Target, a DUF4258 domain-containing protein from a Chloroflexota bacterium: MELDYSDHALFRMRRRLISAESVEAVVDAPGLRVPDRNDPTIERFFGRYSLDDDRVLRVAVNTTASPWRIVTVFFDHRMRGRL

Starting antibody Fv, heavy and light variable domains: VH: QVQLVQSGAEVKKPGSSVKVSCKASGGTSSNYIFGWVRQAPGQGLEWVGSVLLIPGSANYARKFQGRVTITADKSSNIAYMELTSLRFEDTAVYYCARKDIPDGDEEEDEDEEEKLVWGQGTTVTVSS VL: QSALTQPPSASGSPGQSVTISCTGTYNKKNNLNIYSWYQQHAGKVPKLMIFEEFKRESGVPDRFSGSKSGNTASLTVSGLQAEDEADYYCSSFDLKHFYQVFGGGTKLTVL

Co-folded model of the target and the binder:
Amino acid sequence: MELDYSDHALFRMRRRLISAESVEAVVDAPGLRVPDRNDPTIERFFGRYSLDDDRVLRVAVNTTASPWRIVTVFFDHRMRGRL
Amino acid sequence: QVQLVQSGAEVKKPGSSVKVSCKASGGTSSNYIFGWVRQAPGQGLEWVGSVLLIPGSANYARKFQGRVTITADKSSNIAYMELTSLRFEDTAVYYCARKDIPDGDEEEDEDEEEKLVWGQGTTVTVSS
Amino acid sequence: QSALTQPPSASGSPGQSVTISCTGTYNKKNNLNIYSWYQQHAGKVPKLMIFEEFKRESGVPDRFSGSKSGNTASLTVSGLQAEDEADYYCSSFDLKHFYQVFGGGTKLTVL
């Protein structure tokens, strides 16, 4: 899957050492996928960063863009251990 | 600040193995990445590989794939690089470097430093 | 894994500006590579000068600046001083697989 990365997403990925492989894995097979409450072009994708830890990666994706555009990425503490 | 102290110089024969250690002290971050970079006499810097403490994944430069293993031990705060099937060309100074990952999920982190620390280097000499 | 090309040498007189280029082989479209610059004086450990293309590390003077255009990162040293004479390495960090690569280095001479 080809994804377009925003500068903000790249900044987050650099600082938190979140790989594009992990982002792509979550977008390809999310544990949870819901629309964003505030922006109708955005969907939120949730998935585990790794099978070896319980952190949950949250990926905000503009699914109306072609290719889909990663808007931001971070670990969602509220979801830890829930997926 | 994090400080890195590496193990001492090694003299090895071709075909043998070397394991270099890099002990960190002073850091408080729960996650970090250790990288290994070498420099042969009179040559430039060359990335060997790295390991991310959590989840423990390692990545290696293509030329070292199959000969190098990089690990990090959370409890001892020591990272290791083991290089096998040593050749004369592996004679170099081997540096470890560590980058701490900020705890939490602050999106607008305004930290203006990379927080990258280098060890003092370990000389590995491959000689018959 | 990519390669980074730097000129083997650069020179300038005290007070002048010098720019060192670092050219990668990847197309910039959806570029996941992050560039950094390191300074190394003879016999010393490399020192990070610039990270994330243009950000100066703590303690690095303002006269060092970084930029990026297409597949080329640049380090500019303005107000050149004798202590700037060193080897300079660019590095690229790949956010897809966490691979890193260094350029061949540039020996900066202050005339």

The site centred on a helical, arginine-rich stretch of the target, from L10 to R16, and the loop after it, L17 to S19. Just beyond lay A20, E21 and E24. The antibody's acidic CDR-H3 ran along the arginines, hydrophobic residues from both chains gathered around L17, and CDR-L3 reached across to E24.

Antibody residues are marked heavy or light and numbered sequentially along each chain, and all others belong to the target. Every structure and binding effect here came from computation, not experiment.

## Heavy D105E + D109P

With heavy D105E + D109P, predicted binding held steady against the starting design. Both CDR-H3 aspartates had only skimmed the target, and their replacements did likewise, heavy E105 near R16 and heavy P109 near F11 and R15. Heavy E107 lost its hydrogen bond to H8 and its contact with R12, and heavy D111 its backbone hydrogen bond to R15, apparently at little net cost. The starting design remained the running best.

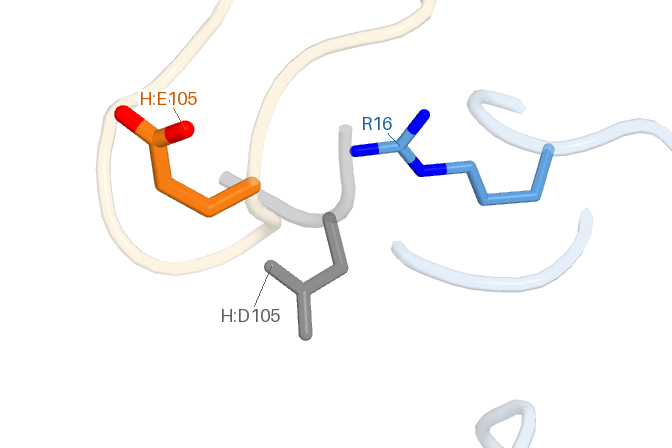
Heavy D105E near R16, with the old binder laid onto the new pose, the old side chain in gray, the new one in orange and the target in blue. In every panel, a dashed line is a polar contact in that particular model; a bond that most other predictions lack is treated as absent in the text.

## Light K96R

Light K96R was expected to increase affinity. The lysine, in CDR-L3, had rested against A20 and formed a salt bridge with E24. Arginine kept both and added a backbone-to-backbone hydrogen bond with E21, although light E52 lost its salt bridge to R15. Since the new bond involved the main chain, the longer side chain may have helped by seating the loop better. This mutant became the running best.

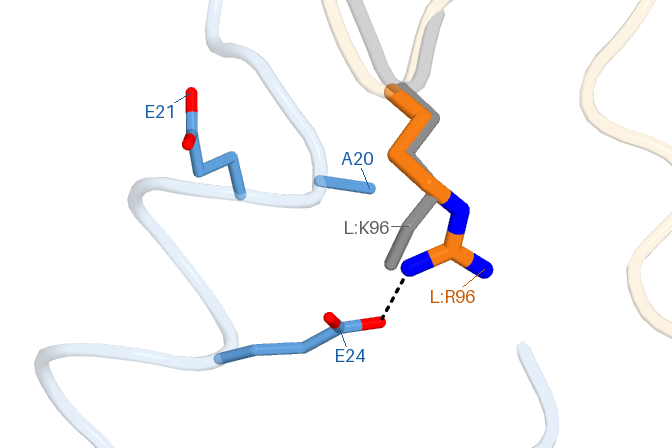
Light K96R beside A20, E21 and E24.

## Heavy P102L + G104N

The computed verdict on heavy P102L + G104N was neutral. Heavy P102 had lain against R15 and hydrogen-bonded to R16 through the backbone, whereas leucine simply leaned on R16. Asparagine at heavy 104 kept the glycine's backbone bond to R16 and added a hydrogen bond of its own. These gains and losses in CDR-H3 may have cancelled, and neither swap was kept.

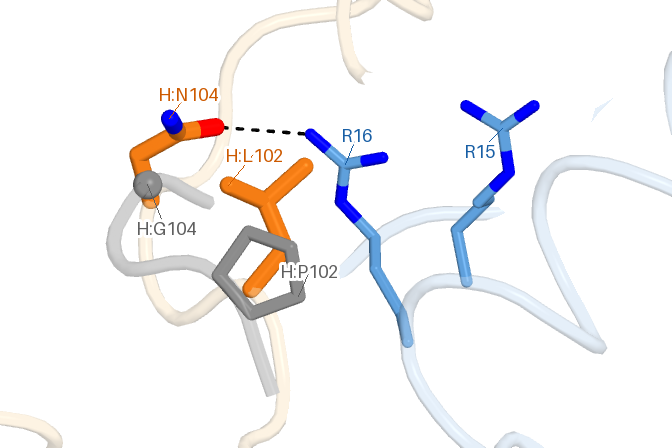
Heavy P102L + G104N with R15 and R16.

## Heavy L52N + light R96Q

Against the running best, heavy L52N + light R96Q was predicted to bind worse. Asparagine at heavy 52, in CDR-H2, still touched L17, but offered a polar amide to a hydrophobic side chain. Glutamine at light 96 gave up the E24 salt bridge, the E21 backbone bond and the close fit to A20, and neighbouring light H97 came away from E21. Either swap could have been responsible, and both were dropped.

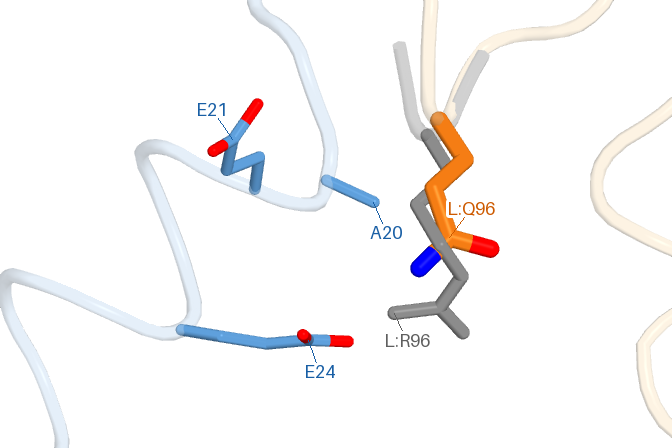
Light R96Q near A20, E21 and E24.

## Heavy P102N + light R96Y

Given heavy P102N + light R96Y, the expectation was for essentially unaltered binding. Asparagine at heavy 102 only grazed R15 and R16. Tyrosine at light 96 lay along A20, E21 and E24, preserved the E21 backbone bond and replaced the E24 salt bridge with a hydrogen bond. A large, neutral hydrogen-bond donor could apparently stand in for arginine in this pairing. The running best was unchanged.

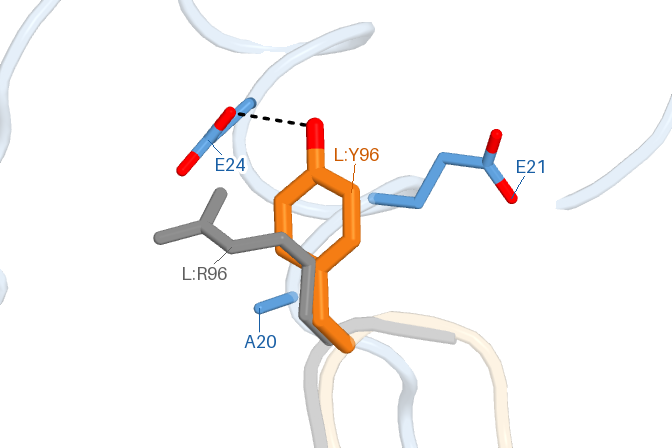
Light R96Y alongside A20, E21 and E24.

## Heavy I101V

For heavy I101V, the modelled result was parity with the running best. Valine, a carbon shorter, still met both R16 and L17. Around it, heavy D105 took over the backbone bond to R16 from heavy G104, heavy E106 gained a salt bridge to R16, and light F93 lost contact with L17. Either branched side chain seemed adequate, and isoleucine stayed.

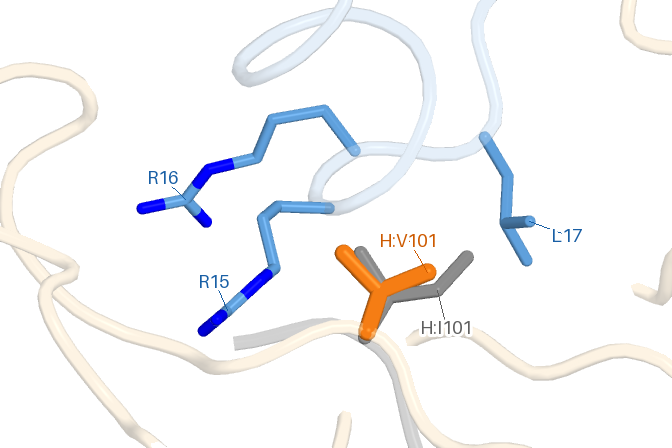
Heavy I101V with R15, R16 and L17.

## Light F93H

With light F93H, predicted binding deteriorated sharply. The phenylalanine had sat against L17, while histidine merely brushed R14. Further along CDR-L3, light R96 lost its backbone bond to E21 and light H97 its contact there. Losing L17 is an incomplete explanation, since that contact had also vanished harmlessly with heavy I101V. More likely, the smaller, more polar ring supported the loop poorly. The swap was discarded.

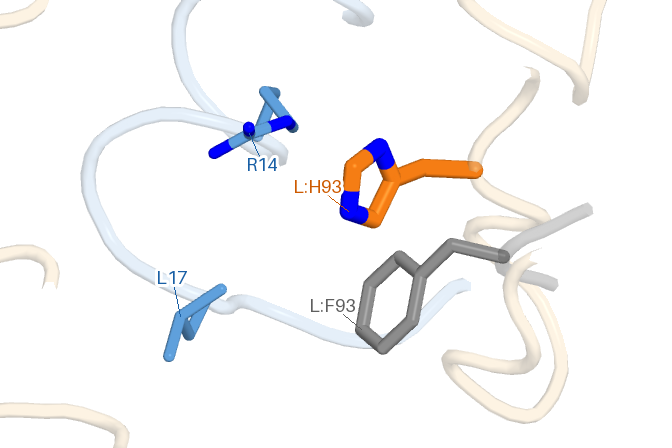
Light F93H with R14 and L17.

## Heavy K99R + E112Y

Affinity was expected to rise with heavy K99R + E112Y. The lysine had made no consistent contact, but arginine hydrogen-bonded to the backbone of R14 and R15, despite the like charge of R14 nearby. Tyrosine at heavy 112 settled against R15, which the glutamate had hardly reached. Guanidinium groups suit backbone carbonyls, and aromatic rings suit arginine side chains, so either swap could have helped.

The pose also shifted. Heavy D109 gained a salt bridge and a backbone hydrogen bond to R15, and heavy E114 paired with R14, while heavy P102 lost its bond to R16 and light R96 left A20. Both swaps joined light K96R in the running best.

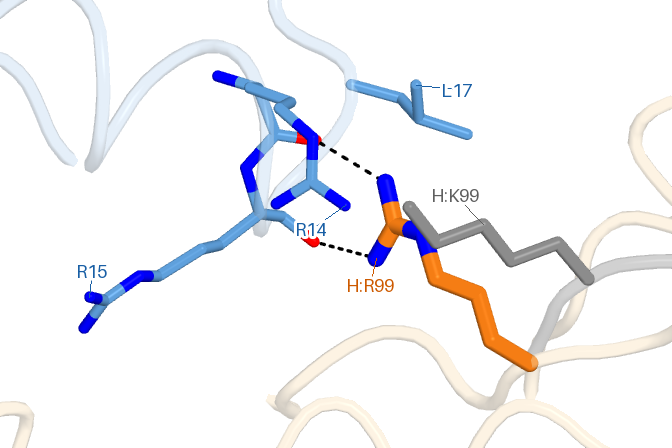
Heavy K99R with R14, R15 and L17.

## Heavy R99A + light R96N

Heavy R99A + light R96N was computed to be strongly destabilizing for binding. Alanine could not reach the backbone of R14 and R15, and asparagine at light 96 lost the E24 salt bridge. Salt bridges from heavy D109 to R12 and from light E52 to R14 went too. Shortening both arginines probably loosened the interface broadly, though their shares could not be separated. Both arginines were retained.

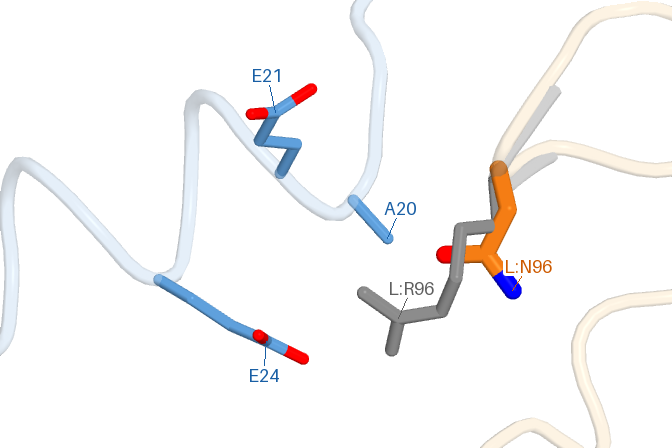
Light R96N near A20, E21 and E24.

## Heavy G104D + light F98S

Compared with the running best, heavy G104D + light F98S was predicted to be about equivalent. Where glycine had only skirted R16 and H77, aspartate formed a salt bridge with R55 and touched F75. Serine at light 98 abandoned the phenylalanine's contacts with L17, I18 and S19, and heavy L52 and I101 also came off L17. The new charge pair may have offset the lost hydrophobic contact, so this did not show that light F98 was dispensable. Neither swap was adopted.

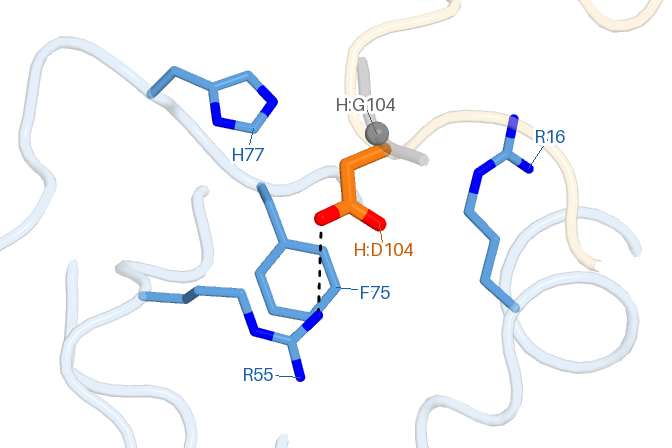
Heavy G104D with R16, R55, F75 and H77.

## Light N31K + F51Y

Given light N31K + F51Y, modelled binding was much the same. In CDR-L1, an asparagine that had grazed L10 became a lysine paired with D4. The framework tyrosine at light 51 remained marginal near R14, much like the phenylalanine. A salt bridge at the rim competes with water, which may be why it brought no clear benefit. The running best stood.

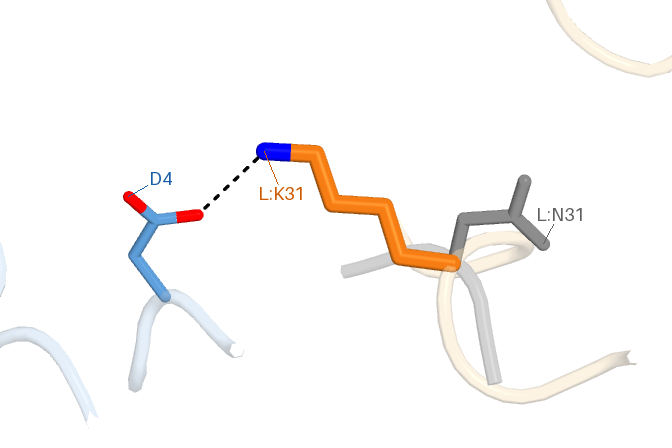
Light N31K beside D4.

## Light R96I

The prediction for light R96I was again parity with the running best. Isoleucine gave up the E24 salt bridge and made only glancing contact with S19. In this pose, then, the bridge seemed to be worth little. That cautions against blaming the losses with glutamine and asparagine on charge alone, as each had come with a heavy-chain swap. Arginine stayed.

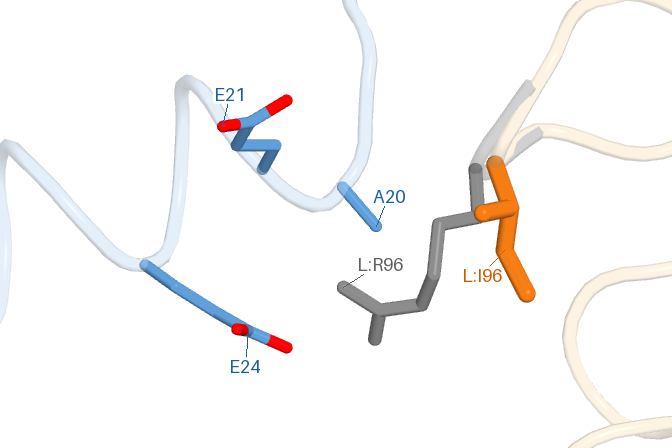
Light R96I near A20, E21 and E24.

## Heavy R99W

With heavy R99W, computed binding held steady. Tryptophan lost the hydrogen bonds to the backbone of R14 and R15, but lay against R14 without bringing a positive charge to it. Light E52 came away from R14, and heavy P102 from R15. Aromatic contact and relief of repulsion plausibly made up for the lost bonds, which alanine could not have done as fully. The swap was not carried forward.

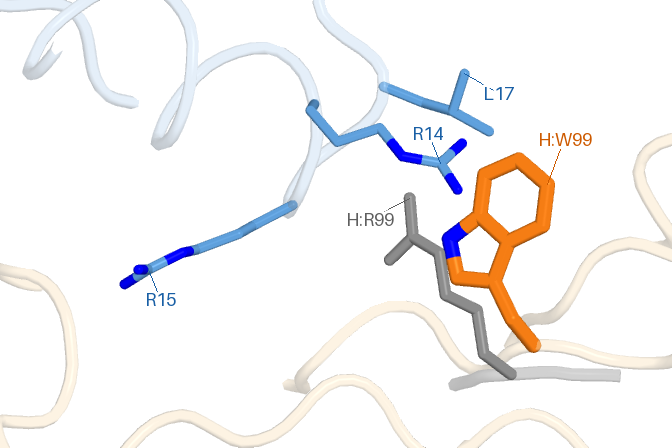
Heavy R99W with R14, R15 and L17.

## Heavy I33L + light E53Y

Heavy I33L + light E53Y was expected to raise affinity. Leucine in CDR-H1 met L17 just as isoleucine had, and tyrosine in CDR-L2 met F11 just as glutamate had. An aromatic ring is a more natural neighbour for phenylalanine than a carboxylate, and leucine may have fitted L17 better, but neither swap was tested alone. Light K68, in the framework, also gained a salt bridge with D7, while light F54 left F11. This mutant became the running best.

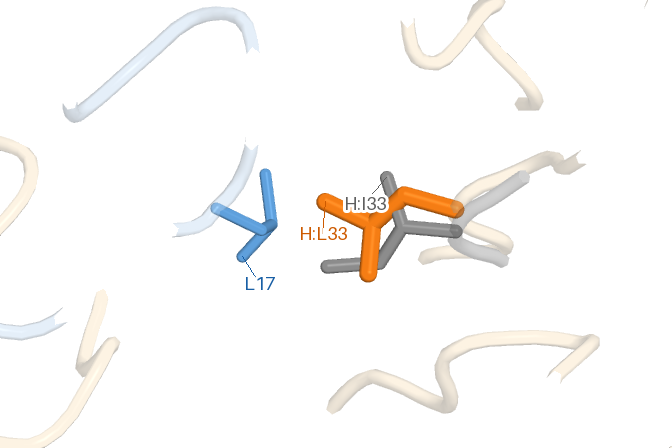
Heavy I33L beside L17.

## Heavy I101V + light K29P

Heavy I101V + light K29P came out neutral for predicted binding. Valine again kept the contacts with R16 and L17, and neither lysine nor proline at light 29 engaged the target consistently. Heavy E106 gained a hydrogen bond to T72, while heavy R99 and D109 loosened their hold on R15. Neither swap was kept.

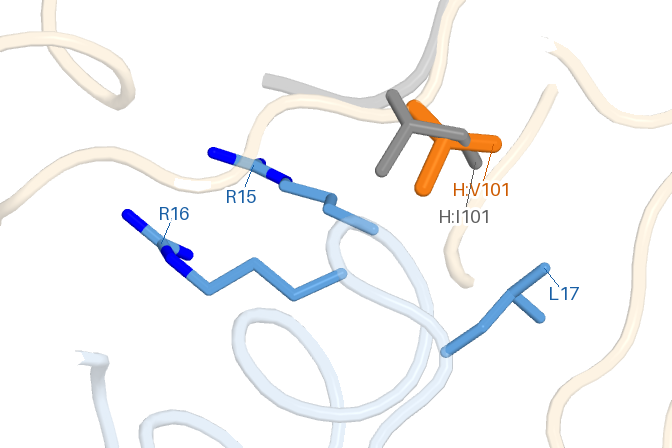
Heavy I101V with R15, R16 and L17.

## Heavy P102D + E108D

Set against the running best, heavy P102D + E108D was modelled as about equivalent. Aspartate at heavy 102 kept the proline's contact with R15, bonded to its backbone and formed a salt bridge with R16. Heavy 108 went from no regular contact to brushing R12, and heavy D103 paired with R55. However, heavy R99 lost its contact and backbone bond with R15, so the loop may simply have traded one grip for another. The running best did not change.

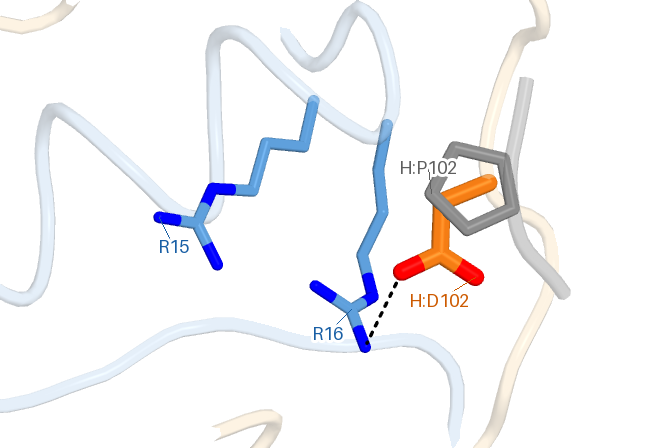
Heavy P102D with R15 and R16.

## Heavy S29Y

Given heavy S29Y, binding was expected to stay about where it was. Neither serine nor tyrosine at this CDR-H1 position made lasting contact, so the ring apparently had nothing to engage. Light L32 picked up A20 and heavy R99 eased away from R15, with no clear net effect. The serine stayed.

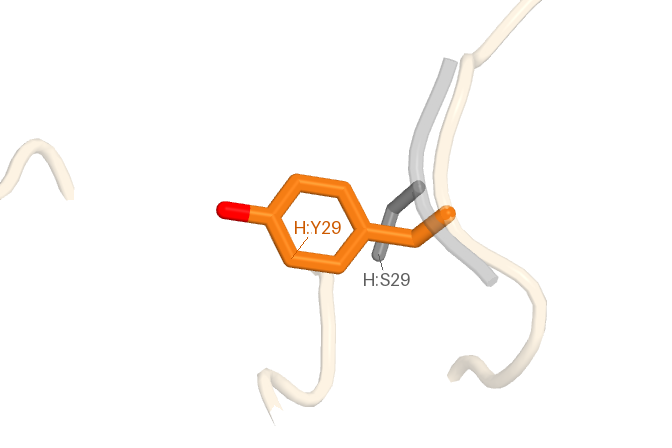
Heavy S29Y, with no target residue close enough to be drawn.

## What the target wants

The best design overall carried heavy I33L + K99R + E112Y and light E53Y + K96R. It was predicted to bind far better than the start, with a confidently modelled interface.

Final design: VH: QVQLVQSGAEVKKPGSSVKVSCKASGGTSSNYLFGWVRQAPGQGLEWVGSVLLIPGSANYARKFQGRVTITADKSSNIAYMELTSLRFEDTAVYYCARRDIPDGDEEEDEDYEEKLVWGQGTTVTVSS VL: QSALTQPPSASGSPGQSVTISCTGTYNKKNNLNIYSWYQQHAGKVPKLMIFEYFKRESGVPDRFSGSKSGNTASLTVSGLQAEDEADYYCSSFDLRHFYQVFGGGTKLTVL

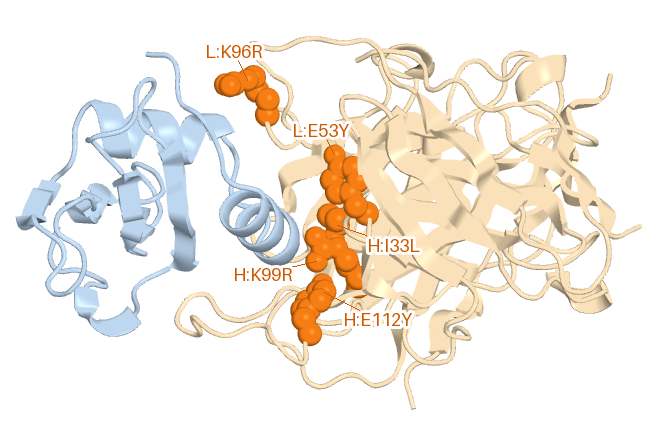
The whole final complex, with the target in pale blue, the binder in pale orange and the side chains that differ from the start as orange spheres.

The predictions favored meeting the target's arginines with both acids and bulky side chains. Heavy D109 paired with R12, R15 and R16, heavy E114 with R14, and light E52 with R14 and R15. Heavy Y112 lay against R15, and heavy 99 was served about equally by arginine or tryptophan.

They also favored nonpolar cover for the exposed hydrophobic residues: heavy L33, a branched residue at heavy 101 and light F98 around L17, light Y53 and I34 at F11, and light L95 against L10 and M13. Phenylalanine was strongly preferred to histidine at light 93, where it ended up against R14. At light 96, arginine outdid lysine, though its positive charge later proved dispensable.

The predictions argued against light F93H, against shortening heavy 99 and light 96 together, and against combining heavy L52N with light R96Q. Extra salt bridges to D4, R16 or R55 brought no net gain in the mutants that made them, and neither did added bulk at a position out of the target's reach.